Student: What is the target, and where does the binder sit?

Tutor: It is a YlbF family regulator from Bacillota. The site is largely helical, with one short loop, and mixes hydrophobic side chains with glutamines and lysines.

Student: Here is the target sequence: MNSIIEKAEELGMAILNSEEYKAFSEAQDKLDANPEAQKLIQAFQNKQSSLHQAHHSGQEIQQEEVDELKDLQKDMLGNEIIKDYVVAKQKTEKLITSVNQVLSRTVGESLGIGGSSGGCSGGCC

And the starting 85-residue minibinder: SSAVQIKYIIYYYFSQNLLLLVFGGSGSLDIVEELLDEAKEAVEDAAEALEDDGYSEEASKDEIEEYFEEMEDMLKDFMKDIDDD

Here is the predicted structure of the unmutated complex.
């Protein structure tokens, strides 16, 4: 018990100290501090959602609406703060996925982190 | 017009892929790669259908193909940056 828990803590600290996680944390801070980038993401989400709702309700989408969506896509892809965030986030998620894959191959998919027996482990019942 | 609605569907499809990259979790990159391959086939089929409908749709076909190539290149650059250090 103590040896397994200690190793799990060491793994968590290794992830937090990884270059991938540090870059993600820094990119997230830059995004949170950049209102222009936040406005672009919000405008893109709002426009995409608005056109989806209009299309789903049977409305005919106008050329101007299509052009605006295209422009927002280009603005988002051209924003370096957003690009750095996406890249760092995806690299961190690839690291965590690799760790989970190692655990799954070693212990088995049914026992992965948070398996059925883990929900009440340690005498919580 | 039919051309505008086809353009909307393609642009919406790419917007979903972009949102998946921004907000998606584990495995989203693999899903985007599969969807781009399927989207290429769908765009080619749509372009052929537009060409069959007459002259006014030829300009829309070229515009749709150019948009797809531009967006595919931009998304692939994103995915390459994620895979490379």
């Amino acid at each position: 018990m103590n040896s397994i828990i200690e190793k799990a803590e060491e793994l968590g600290m290794a992830i937090l100290n990884s270059e991938e996680y540090k870059a993600f944390s820094e990119a997230q801070d830059k995004l949170d501090a950049n209102p222009e980038a936040q406005k672009l993401i919000q405008a893109f989400q709002n426009k995409q959602s608005s056109l989806h709702q209009a299309h789903h309700s049977g409305q005919e989408i106008q050329q101007e609406e299509v052009d605006e969506l295209k422009d927002l896509q280009k603005d988002m892809l051209g924003n370096e703060i957003i690009k750095d965030y996406v890249v760092a986030k995806q690299k961190t998620e690839k690291l965590i996925t690799s760790v989970n894959q190692v655990l799954s191959r070693t212990v088995g998919e049914s026992l992965g982190i948070g398996g059925s027996s883990g929900g009440c482990s340690g005498g919580c019942c | 017009s039919s051309a505008v609605q086809i353009k909307y569907i393609i642009y919406y499809y790419f917007s979903q892929n972009l949102l998946l990259l921004v907000f998606g979790g584990s495995g989203s990159l693999d899903i985007v790669e599969e969807l781009l391959d399927e989207a290429k086939e769908a765009v080619e089929d749509a372009a052929e259908a537009l060409e069959d409908d007459g002259y006014s749709e030829e300009a829309s076909k070229d515009e749709i193909e150019e948009y797809f190539e531009e967006m595919e290149d931009m998304l692939k650059d994103f995915m390459k940056d994620i895979d490379d250090d």

Tutor: Every structure and outcome we discuss comes from computation, not experiment. Each variant is compared with the reference, the best design so far.

Student: What happens with F23L in the binder's first helix and F78A in its third?

Tutor: The variant underperforms badly in silico. In the reference, F23 lies against target I41 and Q45, and F78 against target L77, K83 and V86. The variant has no reliable pose, but shrinking both probably removes too much hydrophobic surface.

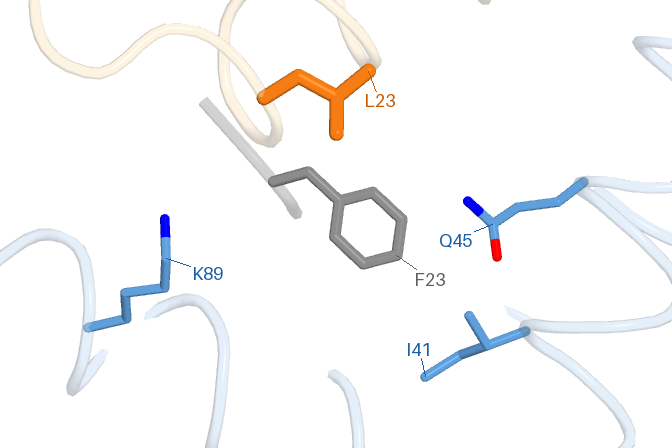
F23L overlaid on the reference pose near target I41, Q45 and K89, with old side chain gray, new orange and target residues blue. Only one of the repeated predictions is pictured each time, with dashes for its possible hydrogen bonds; the discussion ignores those that don't recur across predictions.

Student: And F23Y with I82H?

Tutor: That is a predicted loss. Binder I82, in the third helix, originally rests on target V87 and Q90. Both substitutions add polarity at hydrophobic contacts, a plausible cost, though the variant's placement is too uncertain to tell.

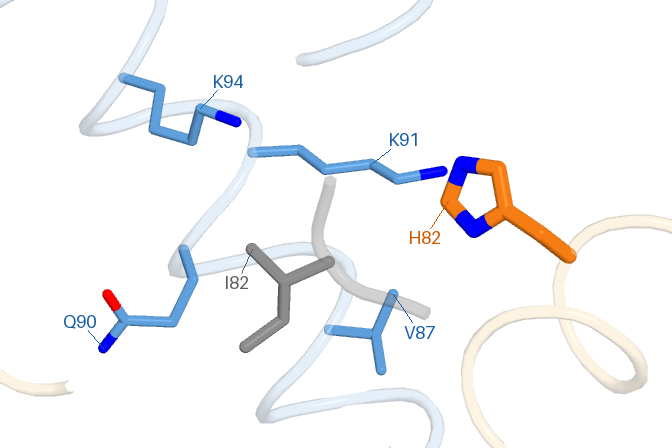
I82H overlaid on the reference pose near target V87, Q90, K91 and K94.

Student: What about V22Q and E70A?

Tutor: They are predicted to weaken binding greatly. Binder V22, in the first helix, touches target V86, while E70, in the third, pairs with target K74. No dependable pose emerges; an amide against valine or the missing charge could be responsible.

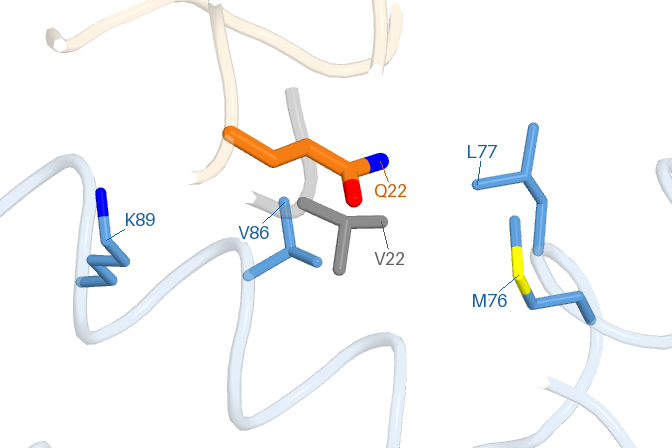
V22Q with target M76, L77, V86 and K89.

Student: How do Y8L, S15E, L19N and F78Q fare?

Tutor: They bring a large predicted loss. The reference's Y8 contacts target L51, H55 and I61 and hydrogen-bonds to the target backbone, which leucine's side chain cannot do. Binder S15 and L19 meet target F44, and F78 meets target L77. All three turn more polar, but with the pose unresolved, blame cannot be divided.

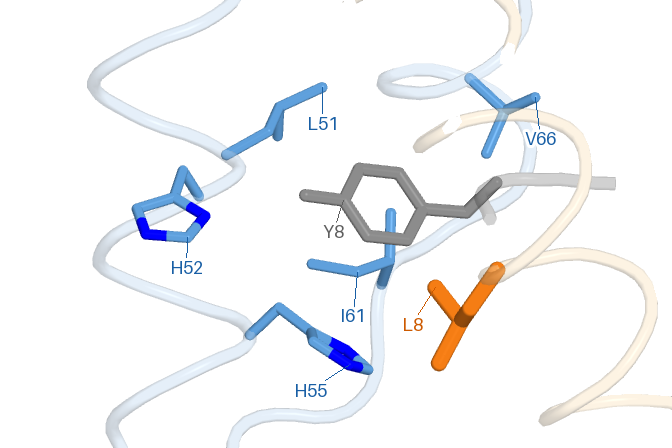
Y8L overlaid on the reference pose near target L51, H52, H55, I61 and V66.

Student: What do S15G and Y67E do?

Tutor: This variant outperforms in silico and becomes the reference. In the third helix, E67 forms a salt bridge with target K70, replacing tyrosine's packing there and its hydrogen bond to target Q73. G15 only grazes target F44, while binder Y8 and Y11 now reach target L69. Charge pairing or closer seating may explain the gain.

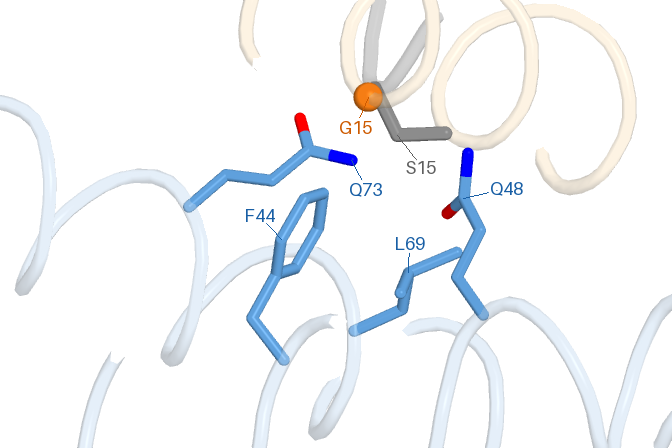
S15G with target F44, Q48, L69 and Q73.

Student: Suppose G15S restores the serine, alongside D30E, A49E and E70D?

Tutor: The prediction is essentially unchanged, so the reference stays. S15 packs against target F44 and hydrogen-bonds to target Q48, while the shorter D70 loses its salt bridges to target K70 and K74. Binder positions 30 and 49, in the second helix, make no lasting contact. Glycine itself therefore seems dispensable.

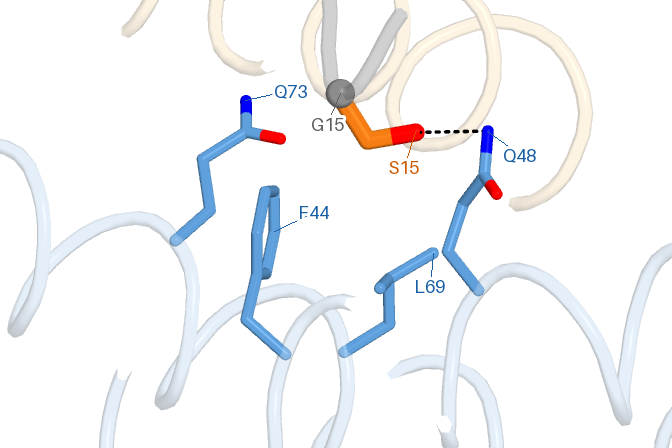
G15S with target F44, Q48, L69 and Q73.

Student: And Q5M with V22D?

Tutor: They are expected to reduce affinity sharply. Binder Q5, early in the first helix, hydrogen-bonds to the backbone of I61 in the target's loop; methionine's side chain cannot. Aspartate puts a charge where V22 met target V86. Either could hurt, and no trustworthy pose separates them.

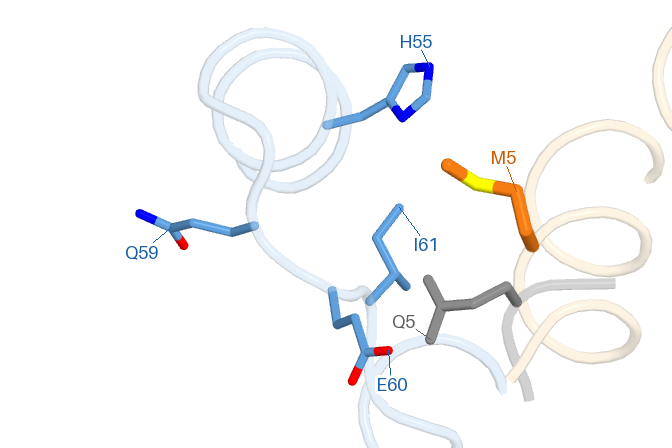
Q5M with target H55, Q59, E60 and I61.

Student: What comes of V4T and F78I?

Tutor: They perform about level in silico and are not kept. T4, in the first helix, adds a hydrogen bond to target Q63. I78 holds target L77 but loses K83 and V86, suggesting that a ring is optional here.

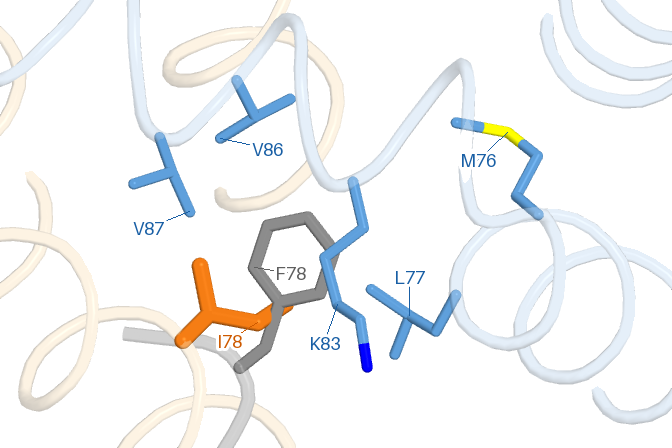
F78I with target M76, L77, K83, V86 and V87.

Student: How about L19Q, E65M, F78Y and D85N?

Tutor: This is a predicted gain, and all four enter the reference. Q19 keeps target F44 but loses Q45, and Y78 keeps target L77 and K83 but loses V86. At the binder's tip, N85 gains packing with target V87 and a backbone hydrogen bond to target K91, where aspartate had no lasting contact. M65, in the third helix, stays clear of the target. The tip may help, but no substitution is isolated.

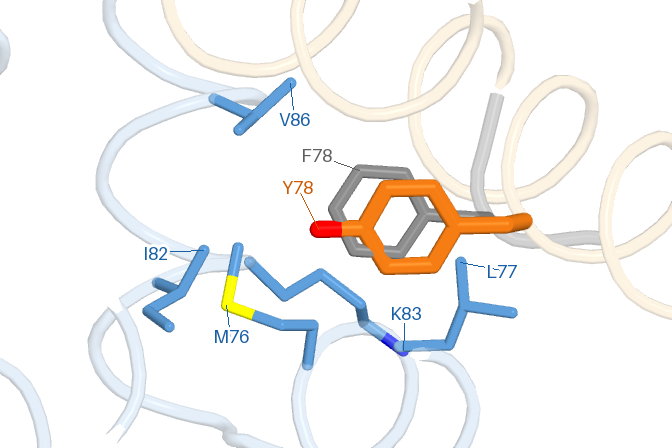
F78Y with target M76, L77, I82, K83 and V86.

Student: What follows from Y8G, L18Q, D83F and N85H?

Tutor: Binding is predicted to weaken greatly. G8 gives up the tyrosine's broad packing and its hydrogen bonds to the target backbone at L51 and H52. Q18, midway along the first helix, loses target M76 and brings an amide among hydrophobic residues. F83 forfeits the salt bridge to target K94, while H85 keeps asparagine's contacts. Removing the Y8 ring is a likely contributor.

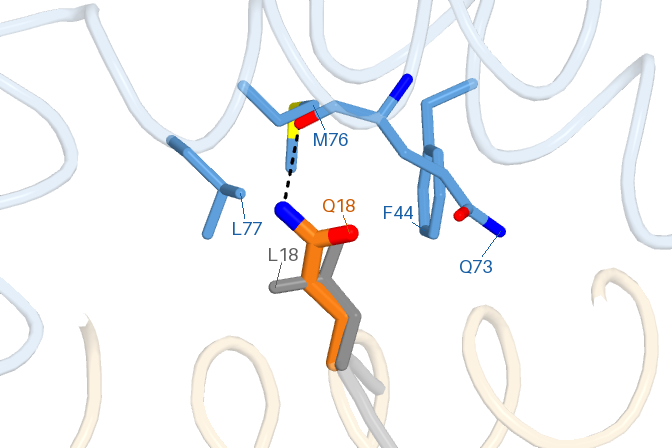
L18Q with target F44, Q73, M76 and L77.

Student: And L75P with D81S, both in the third helix?

Tutor: The pair underperforms by a wide margin in silico. S81 touches target V87 but loses aspartate's salt bridge to target K83. P75 contacts target L77 more than leucine did, yet proline lacks a backbone NH and may distort the helix.

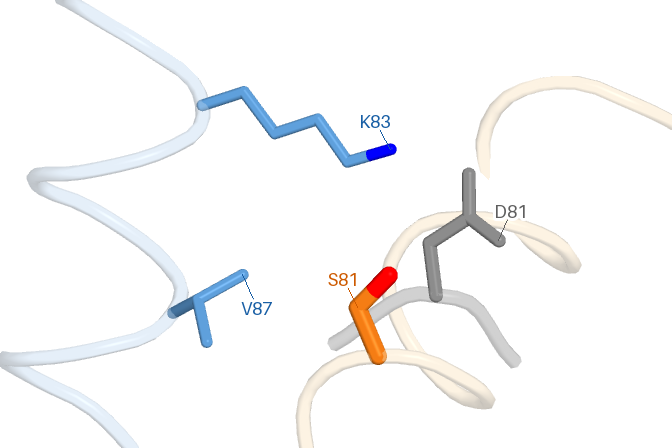
D81S with target K83 and V87.

Student: What about Q5E, K7L, Y11H and G15L in the first helix?

Tutor: A steep loss is predicted, with no credible pose. Binder Y11 had packed against target V66, L69 and K70, and histidine offers less surface. L15 may crowd a space that accepts glycine or serine, and E5 brings like charge near target E60. K7 had little contact to lose.

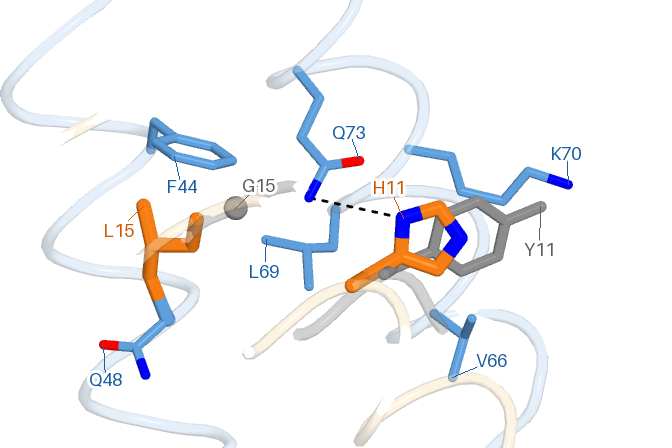
Y11H and G15L with target F44, Q48, V66, L69, K70 and Q73.

Student: How does K7R do with L29A?

Tutor: It underperforms in silico. R7 gains packing on target V66 and a salt bridge to target D67, though it approaches the positive target K70. In the second helix, A29 nearly loses leucine's contact with target Q90, which may outweigh those additions.

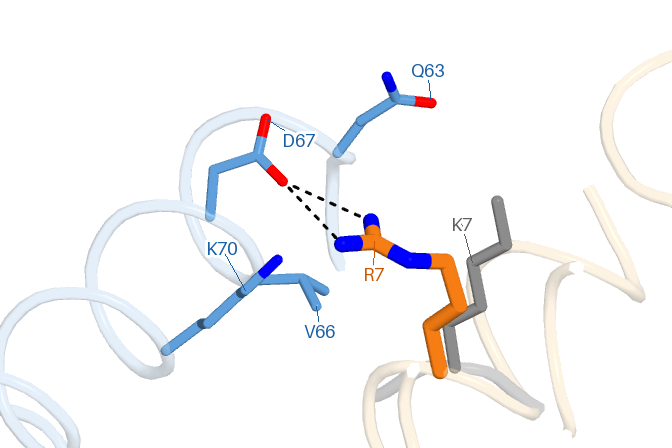
K7R with target Q63, V66, D67 and K70.

Student: And E70L with Y78F?

Tutor: Affinity is expected to fall. L70 abandons the salt bridges to target K70 and K74, while F78 regains target V86. Since D70 lost those bridges without evident cost, removing the negative charge may matter more than breaking the pairs.

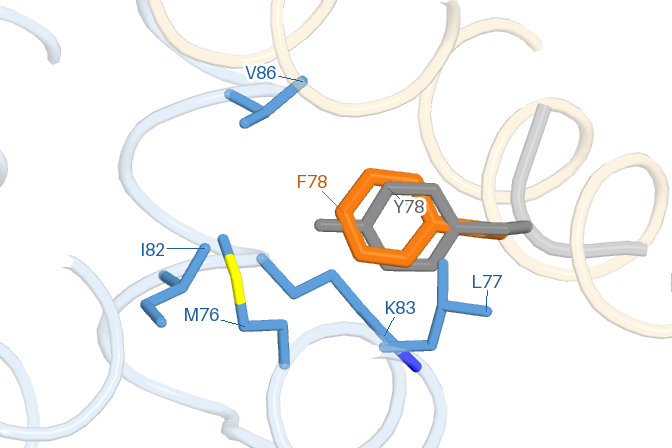
Y78F with target M76, L77, I82, K83 and V86.

Student: What if K7R comes with M71A?

Tutor: That is predicted to strengthen binding, and both join the reference. R7 again meets target V66 and D67. A71, in the third helix, drops methionine's contact with target K70, and binder E70 loses its salt bridges. Arginine's contacts may help, but the contrast with the earlier K7R variant points to the accompanying substitutions: trimming M71 appears preferable to trimming L29.

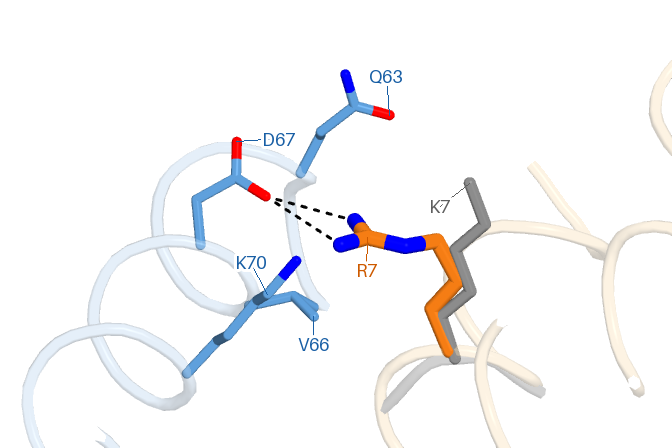
K7R with target Q63, V66, D67 and K70.

Student: What about V4T, S26G, Y78F and I82V?

Tutor: No real change is predicted, and the reference stands. T4 again hydrogen-bonds to target Q63, while loop position 26 scarcely reaches the target either way. F78 adds target V86, and V82 keeps target V86, V87 and Q90. This hints that E70L, rather than Y78F, drove their joint loss.

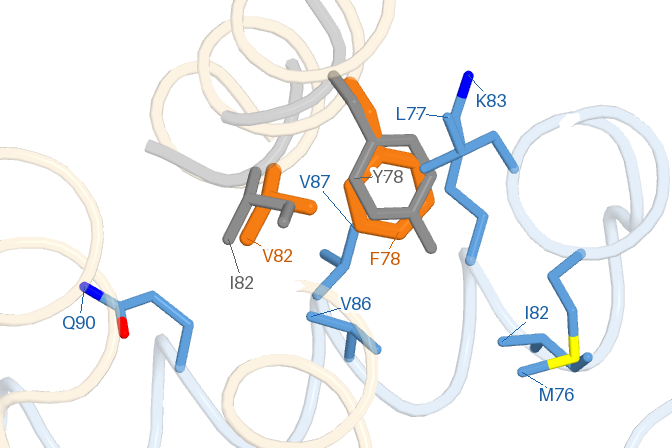
Y78F and I82V with target M76, L77, I82, K83, V86, V87 and Q90.

Student: Which design is best overall?

Tutor: The one carrying K7R, S15G, L19Q, E65M, Y67E, M71A, F78Y and D85N. It far outperforms the start in silico, with a confidently modelled interface.

Its sequence is: SSAVQIRYIIYYYFGQNLQLLVFGGSGSLDIVEELLDEAKEAVEDAAEALEDDGYSEEASKDEIMEEFEEAEDMLKDYMKDIDDN

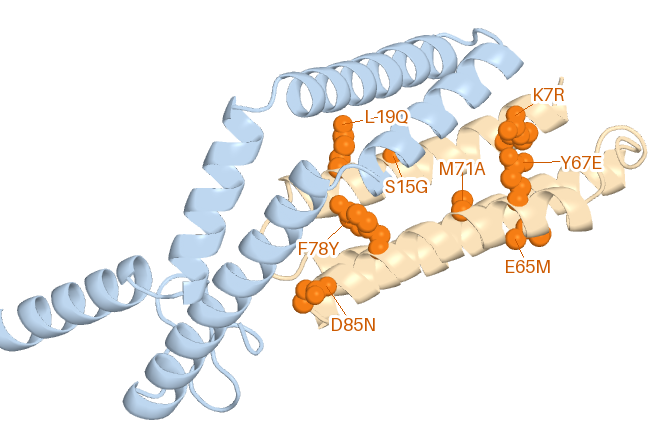
The final complex, with the target pale blue, the binder pale orange and side chains that differ from the start as orange spheres.

Student: So what does this target want from a binder?

Tutor: Substitutions came in groups, so individual preferences are inferences. Along the first helix, the predictions favor Q5 bonding to the target's loop, tyrosines at 8 and 11 covering target L51, I61, V66 and L69, and a small residue at 15. They also favor hydrophobic L18, V22 and F23 against target F44, V86 and I41, respectively.

Elsewhere on the binder, they favor L29 against target Q90, a large hydrophobic or aromatic residue at 78 on target L77, and isoleucine or valine at 82 near target V87. Favored designs also match charges: binder R7 with target D67, and binder acids at 67, 70, 81 and 83 near the target's lysines, though not every salt bridge persists.

They disfavor sets of substitutions that remove the first helix's aromatic rings, make binder positions 18, 22 or 82 polar, add bulk at 15, or put proline inside the third helix.